The target is a DUF2922 domain-containing protein from Clostridium, possibly a single domain of it: MESKVLVMTFKNEQGKKVNVRLGNVKEGLTDAQVANAMDVVLSSNILLTTGGDIAAKEDAQIVTTNTSPFTVK

The starting antibody Fv, with each chain numbered sequentially: VH: QVQLVQSGAEVKKPGSSVKVSCKASGGTFSNHAISWVRQAPGQGLEWMGGILILLGSTNYAQKFQGRVTITADESTSTAYMELSSLRSEDTAVYYCARTYGNDDKPQLFFHHALGIWGQGTTVTVSS VL: QSALTQPASVSASPGQSITISCTGTSSDVRYLNYASWYQQHPGKAPKLLIFDFSKRPSGVSHRFSGSKSGNTASLTISGLQAEDEADYYCSSLASFQTRVFGTGTKVTVL

Predicted starting complex, target first:
């Protein structure tokens, strides 16, 4: 079974990287859609980190996981 | 005018699954999130999960993780909630609800309030 | 149990004002920036009254107002009327990507 996770990386006020993960994203996300989602994370100001608020976008990527189960009984 | 119309009442046996539909009319379906909220008889509202339609991303309350699947079909403006391994305590009214807000701007996360509600779907699980 | 605690019931006479509290855990009060309030009459779907802790959707009476302080959001109903007799629920983020409802408050108009 295949799943896609959007991993959005930000820097907080102390310059430390913070990842936000959105599961089960659809195929064909555009750069603009991802940039807009990251802007919403910045503007919502709901993430508290040990290094302060989220301050800047760093990068983003899709992580794809494929699960192939074995029959063991 | 934006409306959410849900599928009709269902009676199910324990161990089975139920899939409830939620069809949106009016507005811009893909710019919103759809949440599913249930209410057992005499009980309060319980958030089950939702879908960010534009991104396709789903999130579920921990209690339902592994039993609930939420999907959306943009071509028919319809969201679905499927609950598996039904038990008698899953007897409830199931609501879909859409984010409040401007149709021309994507509602990309679950912090938006639930402005439009479906009429509810009664699911009865009995042996 | 839900993460948001409300009083089980509140009652008052017509014309009076009531305030319903909605208290989260002490962990992250920023989630209450997006607190919302819902009215539910028997047999009906919930109706949105307040969003972003204090804003009213179009068409909602100015008798309903919302506020927050610390880890508590509040709904105030001024000029209480018979049709205000209903159940009231708050809701907020439980995490960045999930929501939770309050335990609910039954309002009785005496």
């Amino acid at each position: 079974m295949e799943s896609k996770v959007l991993v959005m990386t930000f820097k907080n006020e102390q310059g430390k990287k913070v990842n936000v993960r959105l599961g089960n994203v659809k195929e064909g996300l555009t750069d603009a859609q991802v940039a807009n989602a990251m802007d919403v994370v910045l503007s919502s100001n709901i993430l508290l980190t040990t290094g302060g608020d989220i301050a800047a976008k760093e990068d983003a990527q899709i992580v794809t996981t494929n699960t192939s189960p074995f029959t063991v009984k | 005018q934006v409306q959410l119309v849900q599928s009709g009442a269902e009676v199910k046996k324990p161990g089975s699954s139920v899939k409830v539909s939620c069809k949106a009319s009016g507005g811009t379906f893909s710019n919103h999130a759809i949440s599913w909220v249930r209410q057992a008889p005499g009980q309060g509202l319980e958030w089950m999960g939702g879908i960010l339609i534009l991104l396709g991303s789903t999130n579920y309350a921990q209690k339902f993780q592994g039993r609930v699947t939420i999907t959306a079909d943009e071509s028919t403006s319809t969201a679905y909630m499927e609950l598996s391994s039904l038990r008698s305590e899953d007897t409830a009214v199931y609501y879909c609800a859409r984010t409040y807000g401007n149709d021309d701007k994507p509602q990309l996360f679950f912090h938006h309030a639930l402005g439009i509600w479906g009429q509810g779907t009664t699911v009865t699980v009995s042996s | 149990q839900s993460a948001l605690t409300q009083p089980a019931s509140v009652s008052a006479s017509p014309g009076q004002s009531i305030t319903i509290s909605c208290t989260g855990t002490s962990s992250d009060v920023r989630y209450l920036n997006y607190a919302s309030w819902y009215q539910q009459h028997p047999g009906k779907a919930p109706k949105l009254l307040i969003f972003d802790f204090s804003k009213r959707p179009s068409g909602v009476s100015h008798r309903f107002s919302g506020s927050k302080s610390g880890n508590t959001a509040s709904l105030t109903i001024s000029g209480l009327q018979a049709e205000d007799e209903a159940d009231y629920y708050c809701s907020s983020l439980a995490s960045f990507q999930t929501r939770v409802f309050g335990t609910g408050t039954k309002v009785t108009v005496l």

All structures and binding outcomes here are computed predictions, and none has been measured.

The first variant, light F96S, is predicted to be a poorer binder than the starting design. In CDR-L3, the phenylalanine lies against a hydrophobic patch formed by target V20, I46 and L47. Serine only grazes I46 and L47, and heavy F109 also loses target L22. A small polar side chain probably leaves too much of this patch uncovered.

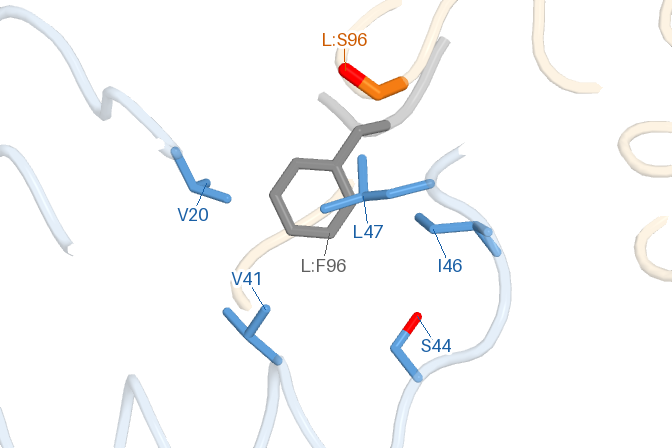
Light F96S, with the old side chain gray, the new one orange, and target residues including V20, I46 and L47 blue. In every panel, a dashed line is a polar contact in that particular model; the text goes by what most predictions agree on, which may be fewer bonds.

As I read the prediction, heavy L54I and L55P with light F96L are a loss for binding. Both CDR-H2 positions keep their backbone hydrogen bonds to target K26; the isoleucine adds target Q33, while the proline trades L29 for L22. Light L96 falls short of target V20, and heavy F109 comes away from target L22 and V40. I cannot assign the loss to any one change.

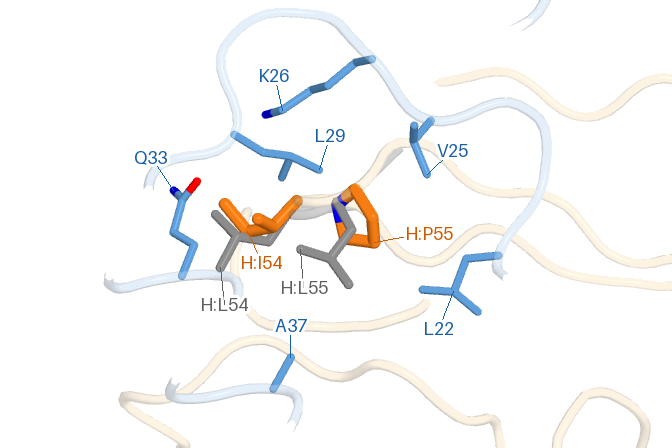
Heavy L54I and L55P beside target L22, K26, L29 and Q33.

What heavy L55D and T58V with light F96Y do is sharply reduce predicted binding. The original residues touch target K26 and L29, N24, and the I46 patch, respectively, but the variant cannot be placed reliably, so its contacts are unknown. Putting a carboxylate beside the nonpolar target L29 is one plausible cost.

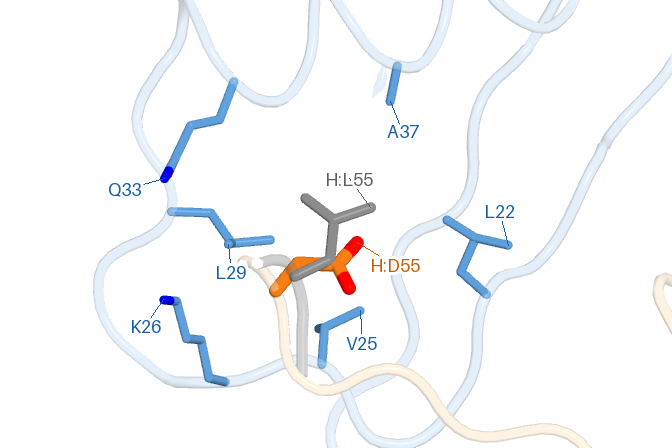
Heavy L55D, laid onto the earlier design's pose, near target L22, K26 and L29.

With heavy G56Y, T58N and F109V, the modelled complex appears less stable than the running best. The tyrosine gains packing against target K26, but the asparagine gives up threonine's hydrogen bond to target N24. In CDR-H3, where phenylalanine spans target L22, V40 and V41, valine reaches only V40. The losses seem to outweigh the new contact.

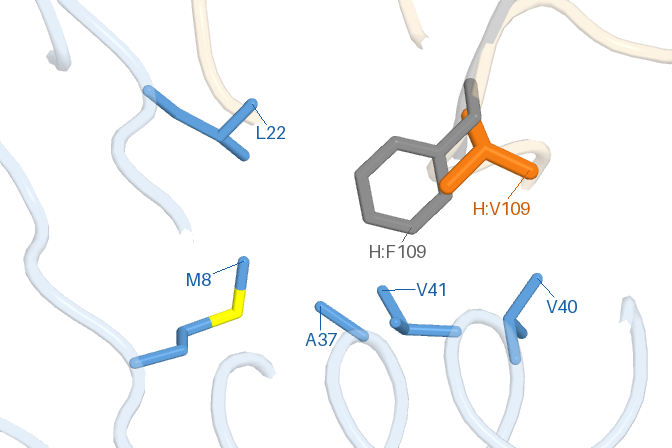
Heavy F109V with target L22, A37, V40 and V41.

Heavy F109E on its own is expected to make a poorer binder than the running best. The ring's contacts with target L22, V40 and V41 disappear, and glutamate finds no lasting partner. That surface offers nothing to compensate a charge, so I infer that this position needs a hydrophobic side chain.

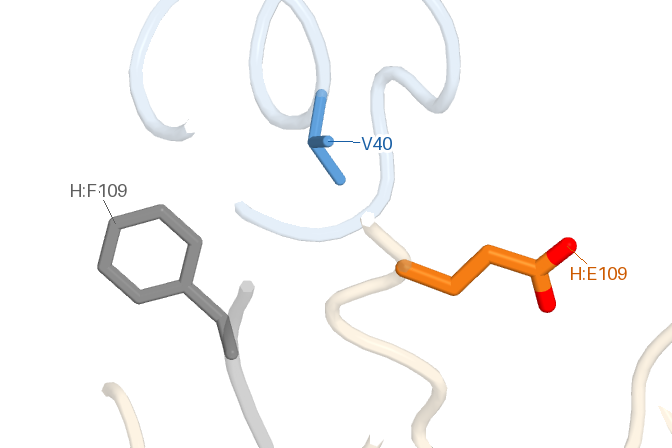
Heavy F109E near target V40, with the old binder laid onto the new pose.

I read heavy S57I as a large loss for predicted binding. This CDR-H2 serine hydrogen-bonds to the backbone of target G23, and with isoleucine there is no trustworthy arrangement of the complex. A branched hydrocarbon cannot supply that bond and may also crowd the target's main chain.

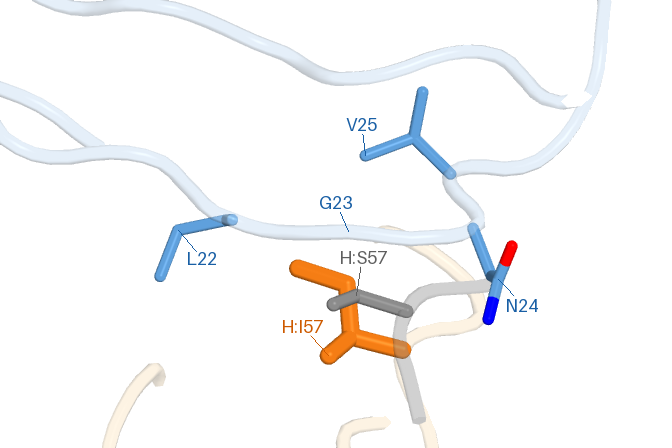
Heavy S57I beside target L22, G23, N24 and V25.

The computed effect of heavy L55Q with S57Y is to cut binding severely. No dependable binding mode emerges, so I can reason only from the old contacts. Glutamine puts a polar group where leucine meets target L29, and tyrosine's hydroxyl probably sits too far out to replace serine's bond to target G23.

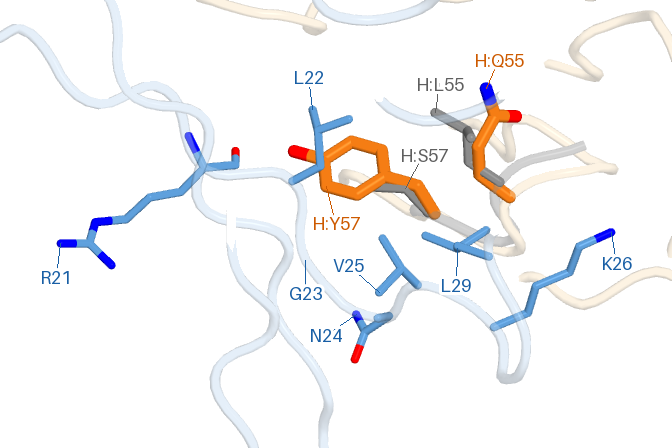
Heavy L55Q and S57Y, laid onto the earlier design's pose, with target G23, K26 and L29.

Carrying heavy L55Y and P106V with light L93I, the complex is predicted to be more stable than the running best. The tyrosine keeps the main-chain bond to target K26 and the contact with L29, then extends to the target helix, lying against Q33 and A37 and hydrogen-bonding to the Q33 backbone. Heavy V106 merely brushes target N36 and V40, and light I93 meets target I46 as leucine does. Elsewhere, heavy F109 exchanges target L22 for I46, and light R30 loses contacts with target N45. The tyrosine's ring and hydroxyl offer a tempting explanation, but the changes are not separated here. All three carry forward.

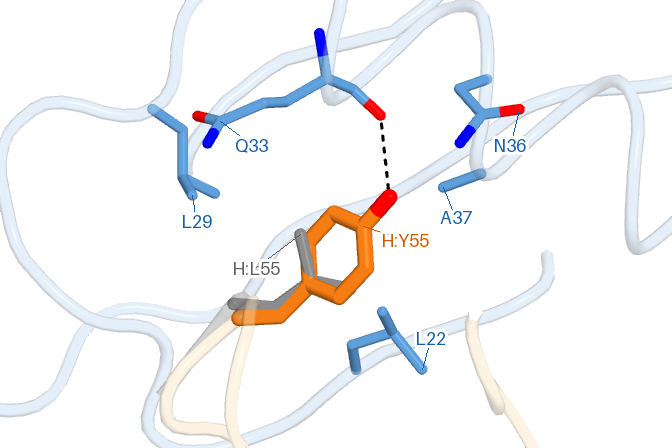
Heavy L55Y with target L29, Q33, N36 and A37.

Heavy Y55N with light Y31F gives what is predicted to be a far poorer binder than the new running best. The variant has no reliable placement on the target. Asparagine is presumably too short and polar to cover target L29, Q33 and A37. Light Y31 only skims target I46 beforehand, though I cannot exclude a cost from removing its hydroxyl.

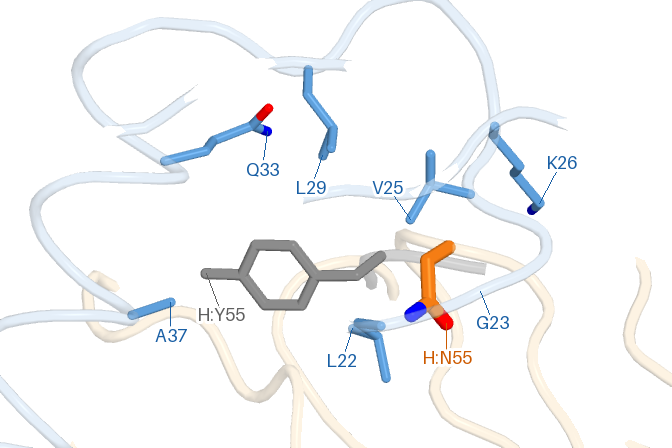
Heavy Y55N near target K26, L29, Q33 and A37.

Heavy L54G comes out as a gain for modelled binding. Leucine's contact here is a backbone hydrogen bond to target K26; glycine keeps it and adds one to target Q33, while heavy F109 lets go of target I46. Removing the side chain may let CDR-H2 settle closer to the helix. This change joins the running best.

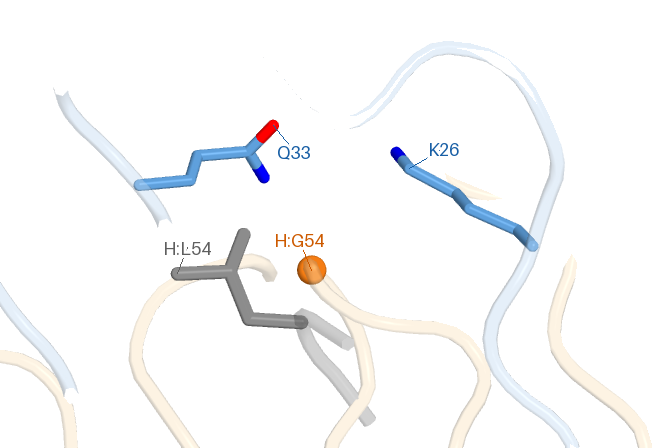
Heavy L54G with target K26 and Q33.

What light F96L does, basically, is leave predicted binding as it was. Leucine loses target V20 but still covers I46 and L47. Set beside the serine result, this suggests that hydrophobic cover of those residues matters more than aromaticity. It also hints that the heavy changes were the trouble in the earlier variant containing light F96L, although the background differs. The phenylalanine stays.

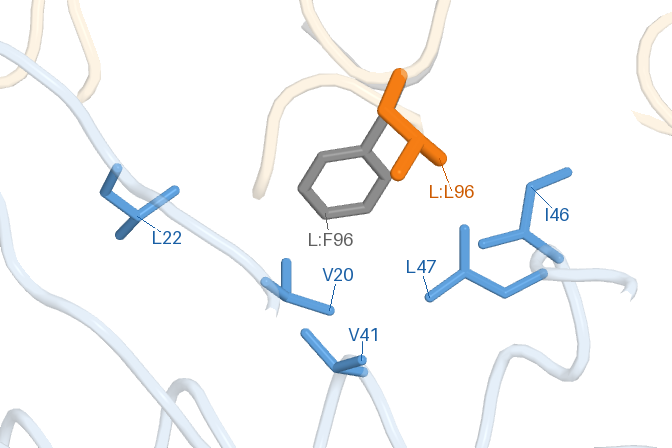
Light F96L with target V20, V41, I46 and L47.

With heavy L52Y and L108V, the computed complex looks less stable than the running best. The local contacts do not explain this: tyrosine still meets target L22, and valine keeps target V40 while adding A37. Across the interface, however, light Y31 and I93 both lose target I46, which may reflect a shift in how the Fv sits.

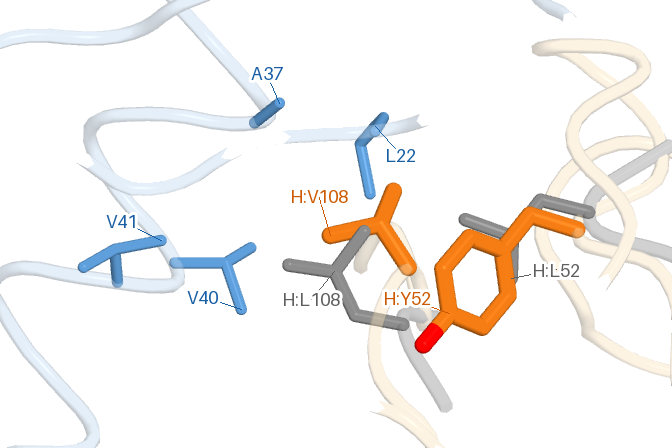
Heavy L52Y and L108V with target L22, A37, V40 and V41.

Heavy G54F with light Y34H is expected to bind far more poorly than the running best. Phenylalanine keeps the bond to target K26 but replaces the one to Q33 with packing. In CDR-L1, histidine loses tyrosine's hydrogen bond to the target S44 backbone and hardly reaches I46. Light Y31 and I93 also leave target I46, and the salt bridge from light R30 to target D53 breaks. Heavy Y55 and L108 gain contacts, but apparently too little to offset the loosened light chain. Either change could be responsible.

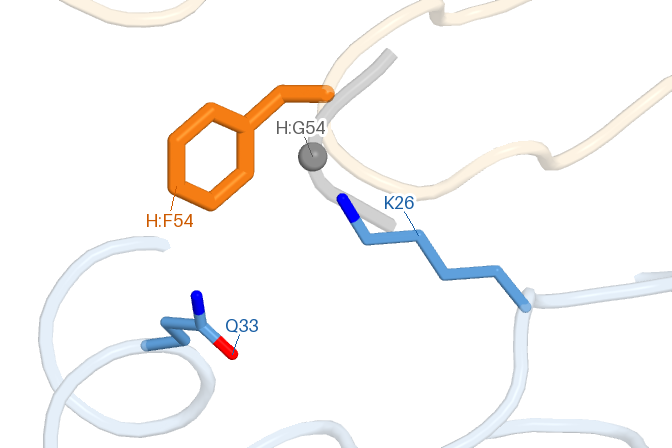
Heavy G54F beside target K26 and Q33.

To my eye, the prediction for heavy G56Y and S57L with light R30Y is a major loss for binding. The complex has no well-defined geometry. Light R30 otherwise bonds to the backbone of target N45 and L47, rests against L48 and pairs with D53, and tyrosine cannot replace its charge. Leucine also removes the polar group facing target G23, which, given the heavy S57I result, might be damaging enough alone.

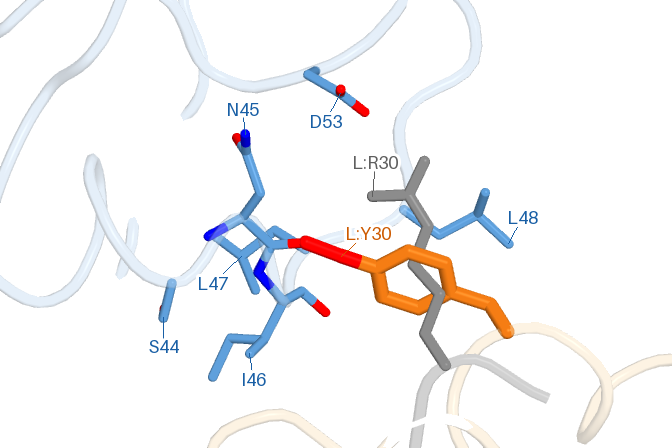
Light R30Y with target N45, L47, L48 and D53.

Together, heavy Y55L and Y100G with light Y34R leave computed binding about where it was. Returning to leucine gives up target Q33 and A37, while heavy position 100 has no persistent contact either way. Arginine preserves the bond to the target S44 backbone and lies against S44 and I46. Heavy F109 and H111 gain packing as heavy L108 and light Y31 lose some. Gains and losses may cancel, and none of these changes is kept.

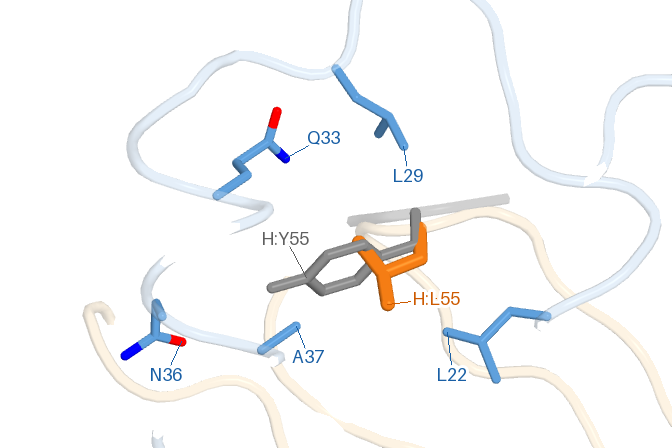
Heavy Y55L with target L29, Q33, N36 and A37.

Carrying heavy L108Y and light F53G, the modelled complex appears more stable than the running best. Direct contacts do not account for it: leucine's contact with target V40 is lost, and neither the new tyrosine nor the CDR-L2 position holds on to the target. Instead, heavy F109 gains target L22 and A37, and heavy Y55 adds a hydrogen bond to the target A37 backbone. I suspect an indirect reseating of the heavy loops, due to either change or both. The pair carries forward.

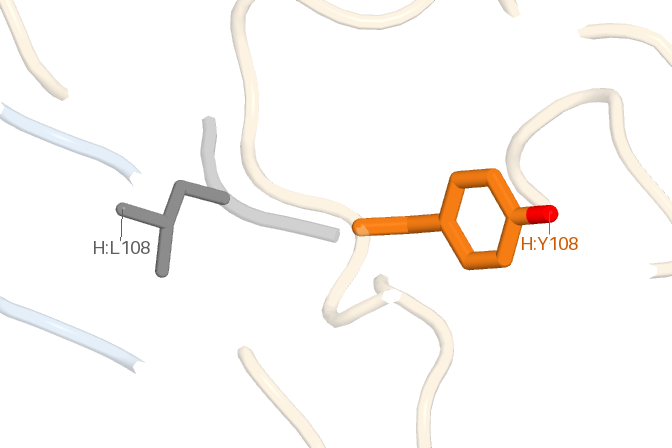
Heavy L108Y, with the old binder laid onto the new pose and no target residue near enough to draw.

Heavy Y55R, F109V and H111I make a far poorer predicted binder than the running best. The variant settles into no convincing orientation. These changes remove the rings covering target L29, Q33 and A37, then L22 and V40, and S44 and I46. Substituting a charge and smaller branched side chains probably disrupts too much of that broad fit at once.

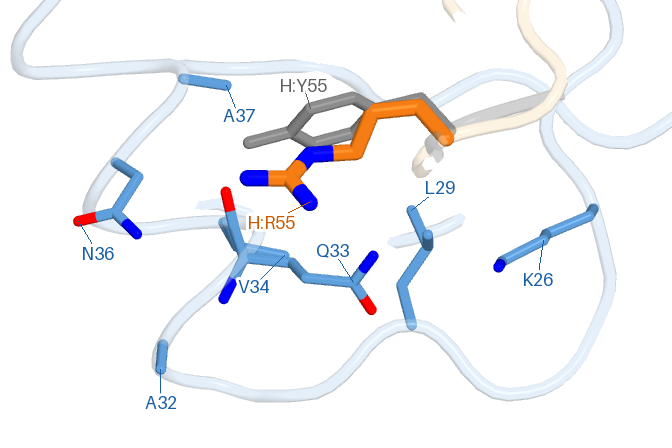
Heavy Y55R, laid onto the earlier design's pose, near target L29, Q33 and A37.

The way I see it, heavy S57N is a non-event for predicted binding. Asparagine keeps the hydrogen bond to the target G23 backbone and picks up L22, while heavy L52 loses that same residue and heavy Y55 loses its bond to target A37. The contrast with isoleucine suggests that a compact hydrogen-bonding group is what counts here. The serine stays.

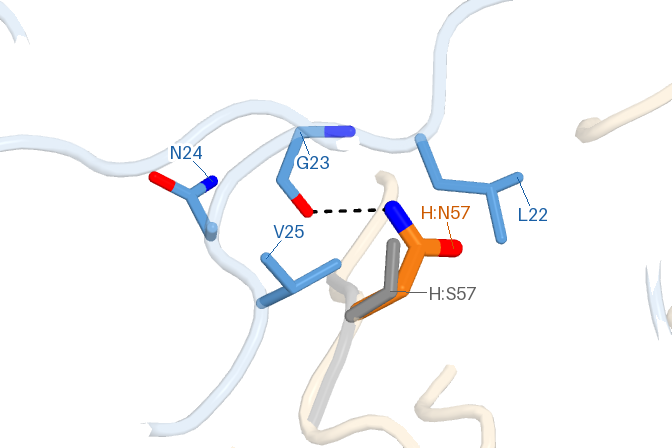
Heavy S57N beside target L22, G23, N24 and V25.

The best design overall carries heavy L54G, L55Y, P106V and L108Y with light F53G and L93I. It is predicted to bind far better than the start, through a confidently modelled interface. Its sequence is: VH: QVQLVQSGAEVKKPGSSVKVSCKASGGTFSNHAISWVRQAPGQGLEWMGGILIGYGSTNYAQKFQGRVTITADESTSTAYMELSSLRSEDTAVYYCARTYGNDDKVQYFFHHALGIWGQGTTVTVSS VL: QSALTQPASVSASPGQSITISCTGTSSDVRYLNYASWYQQHPGKAPKLLIFDGSKRPSGVSHRFSGSKSGNTASLTISGLQAEDEADYYCSSIASFQTRVFGTGTKVTVL

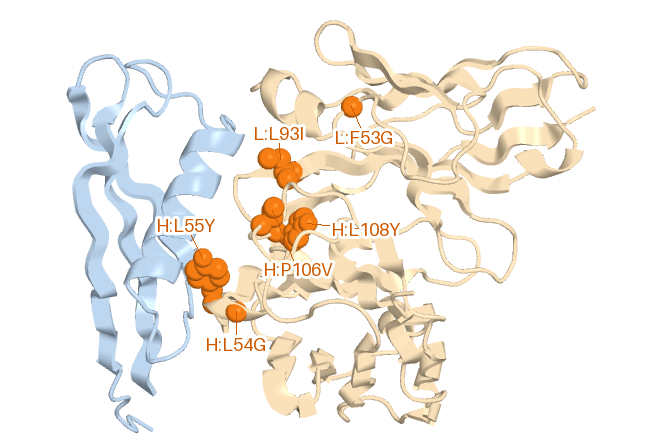
The whole final complex, with the target pale blue, the binder pale orange and the side chains that differ from the start as orange spheres.

Against this target, the predictions favor hydrophobic cover bordered by hydrogen bonds to the target's backbone. In CDR-H2, that means glycine at heavy 54, bonding to target K26 and Q33, and a compact polar side chain, serine or asparagine, at heavy 57 facing target G23. Tyrosine at heavy 55 spans target L29, Q33 and A37, although its benefit is never isolated and leucine holds level alongside other changes. Heavy 109 favors a large hydrophobic ring over target L22, A37 and V40. The best design also retains heavy T58 bonded to target N24 and heavy E74 paired with target K26.

On the light side, the predictions favor surrounding target I46 with light Y31, Y34, I93 and a hydrophobic residue at light 96, either phenylalanine or leucine, helped by heavy H111. A long hydrogen-bond donor at light 34, reaching target S44, and arginine at light 30, facing target D53, both look worth keeping, though that evidence comes only from combined changes.

The clearest things to avoid are serine at light 96, glutamate at heavy 109 and isoleucine at heavy 57, each of which lowers predicted binding by itself. Charged or amide side chains at heavy 55, leucine or tyrosine at heavy 57, and valine at heavy 109 appear only in combinations that fare worse, so the predictions weigh against them with less certainty.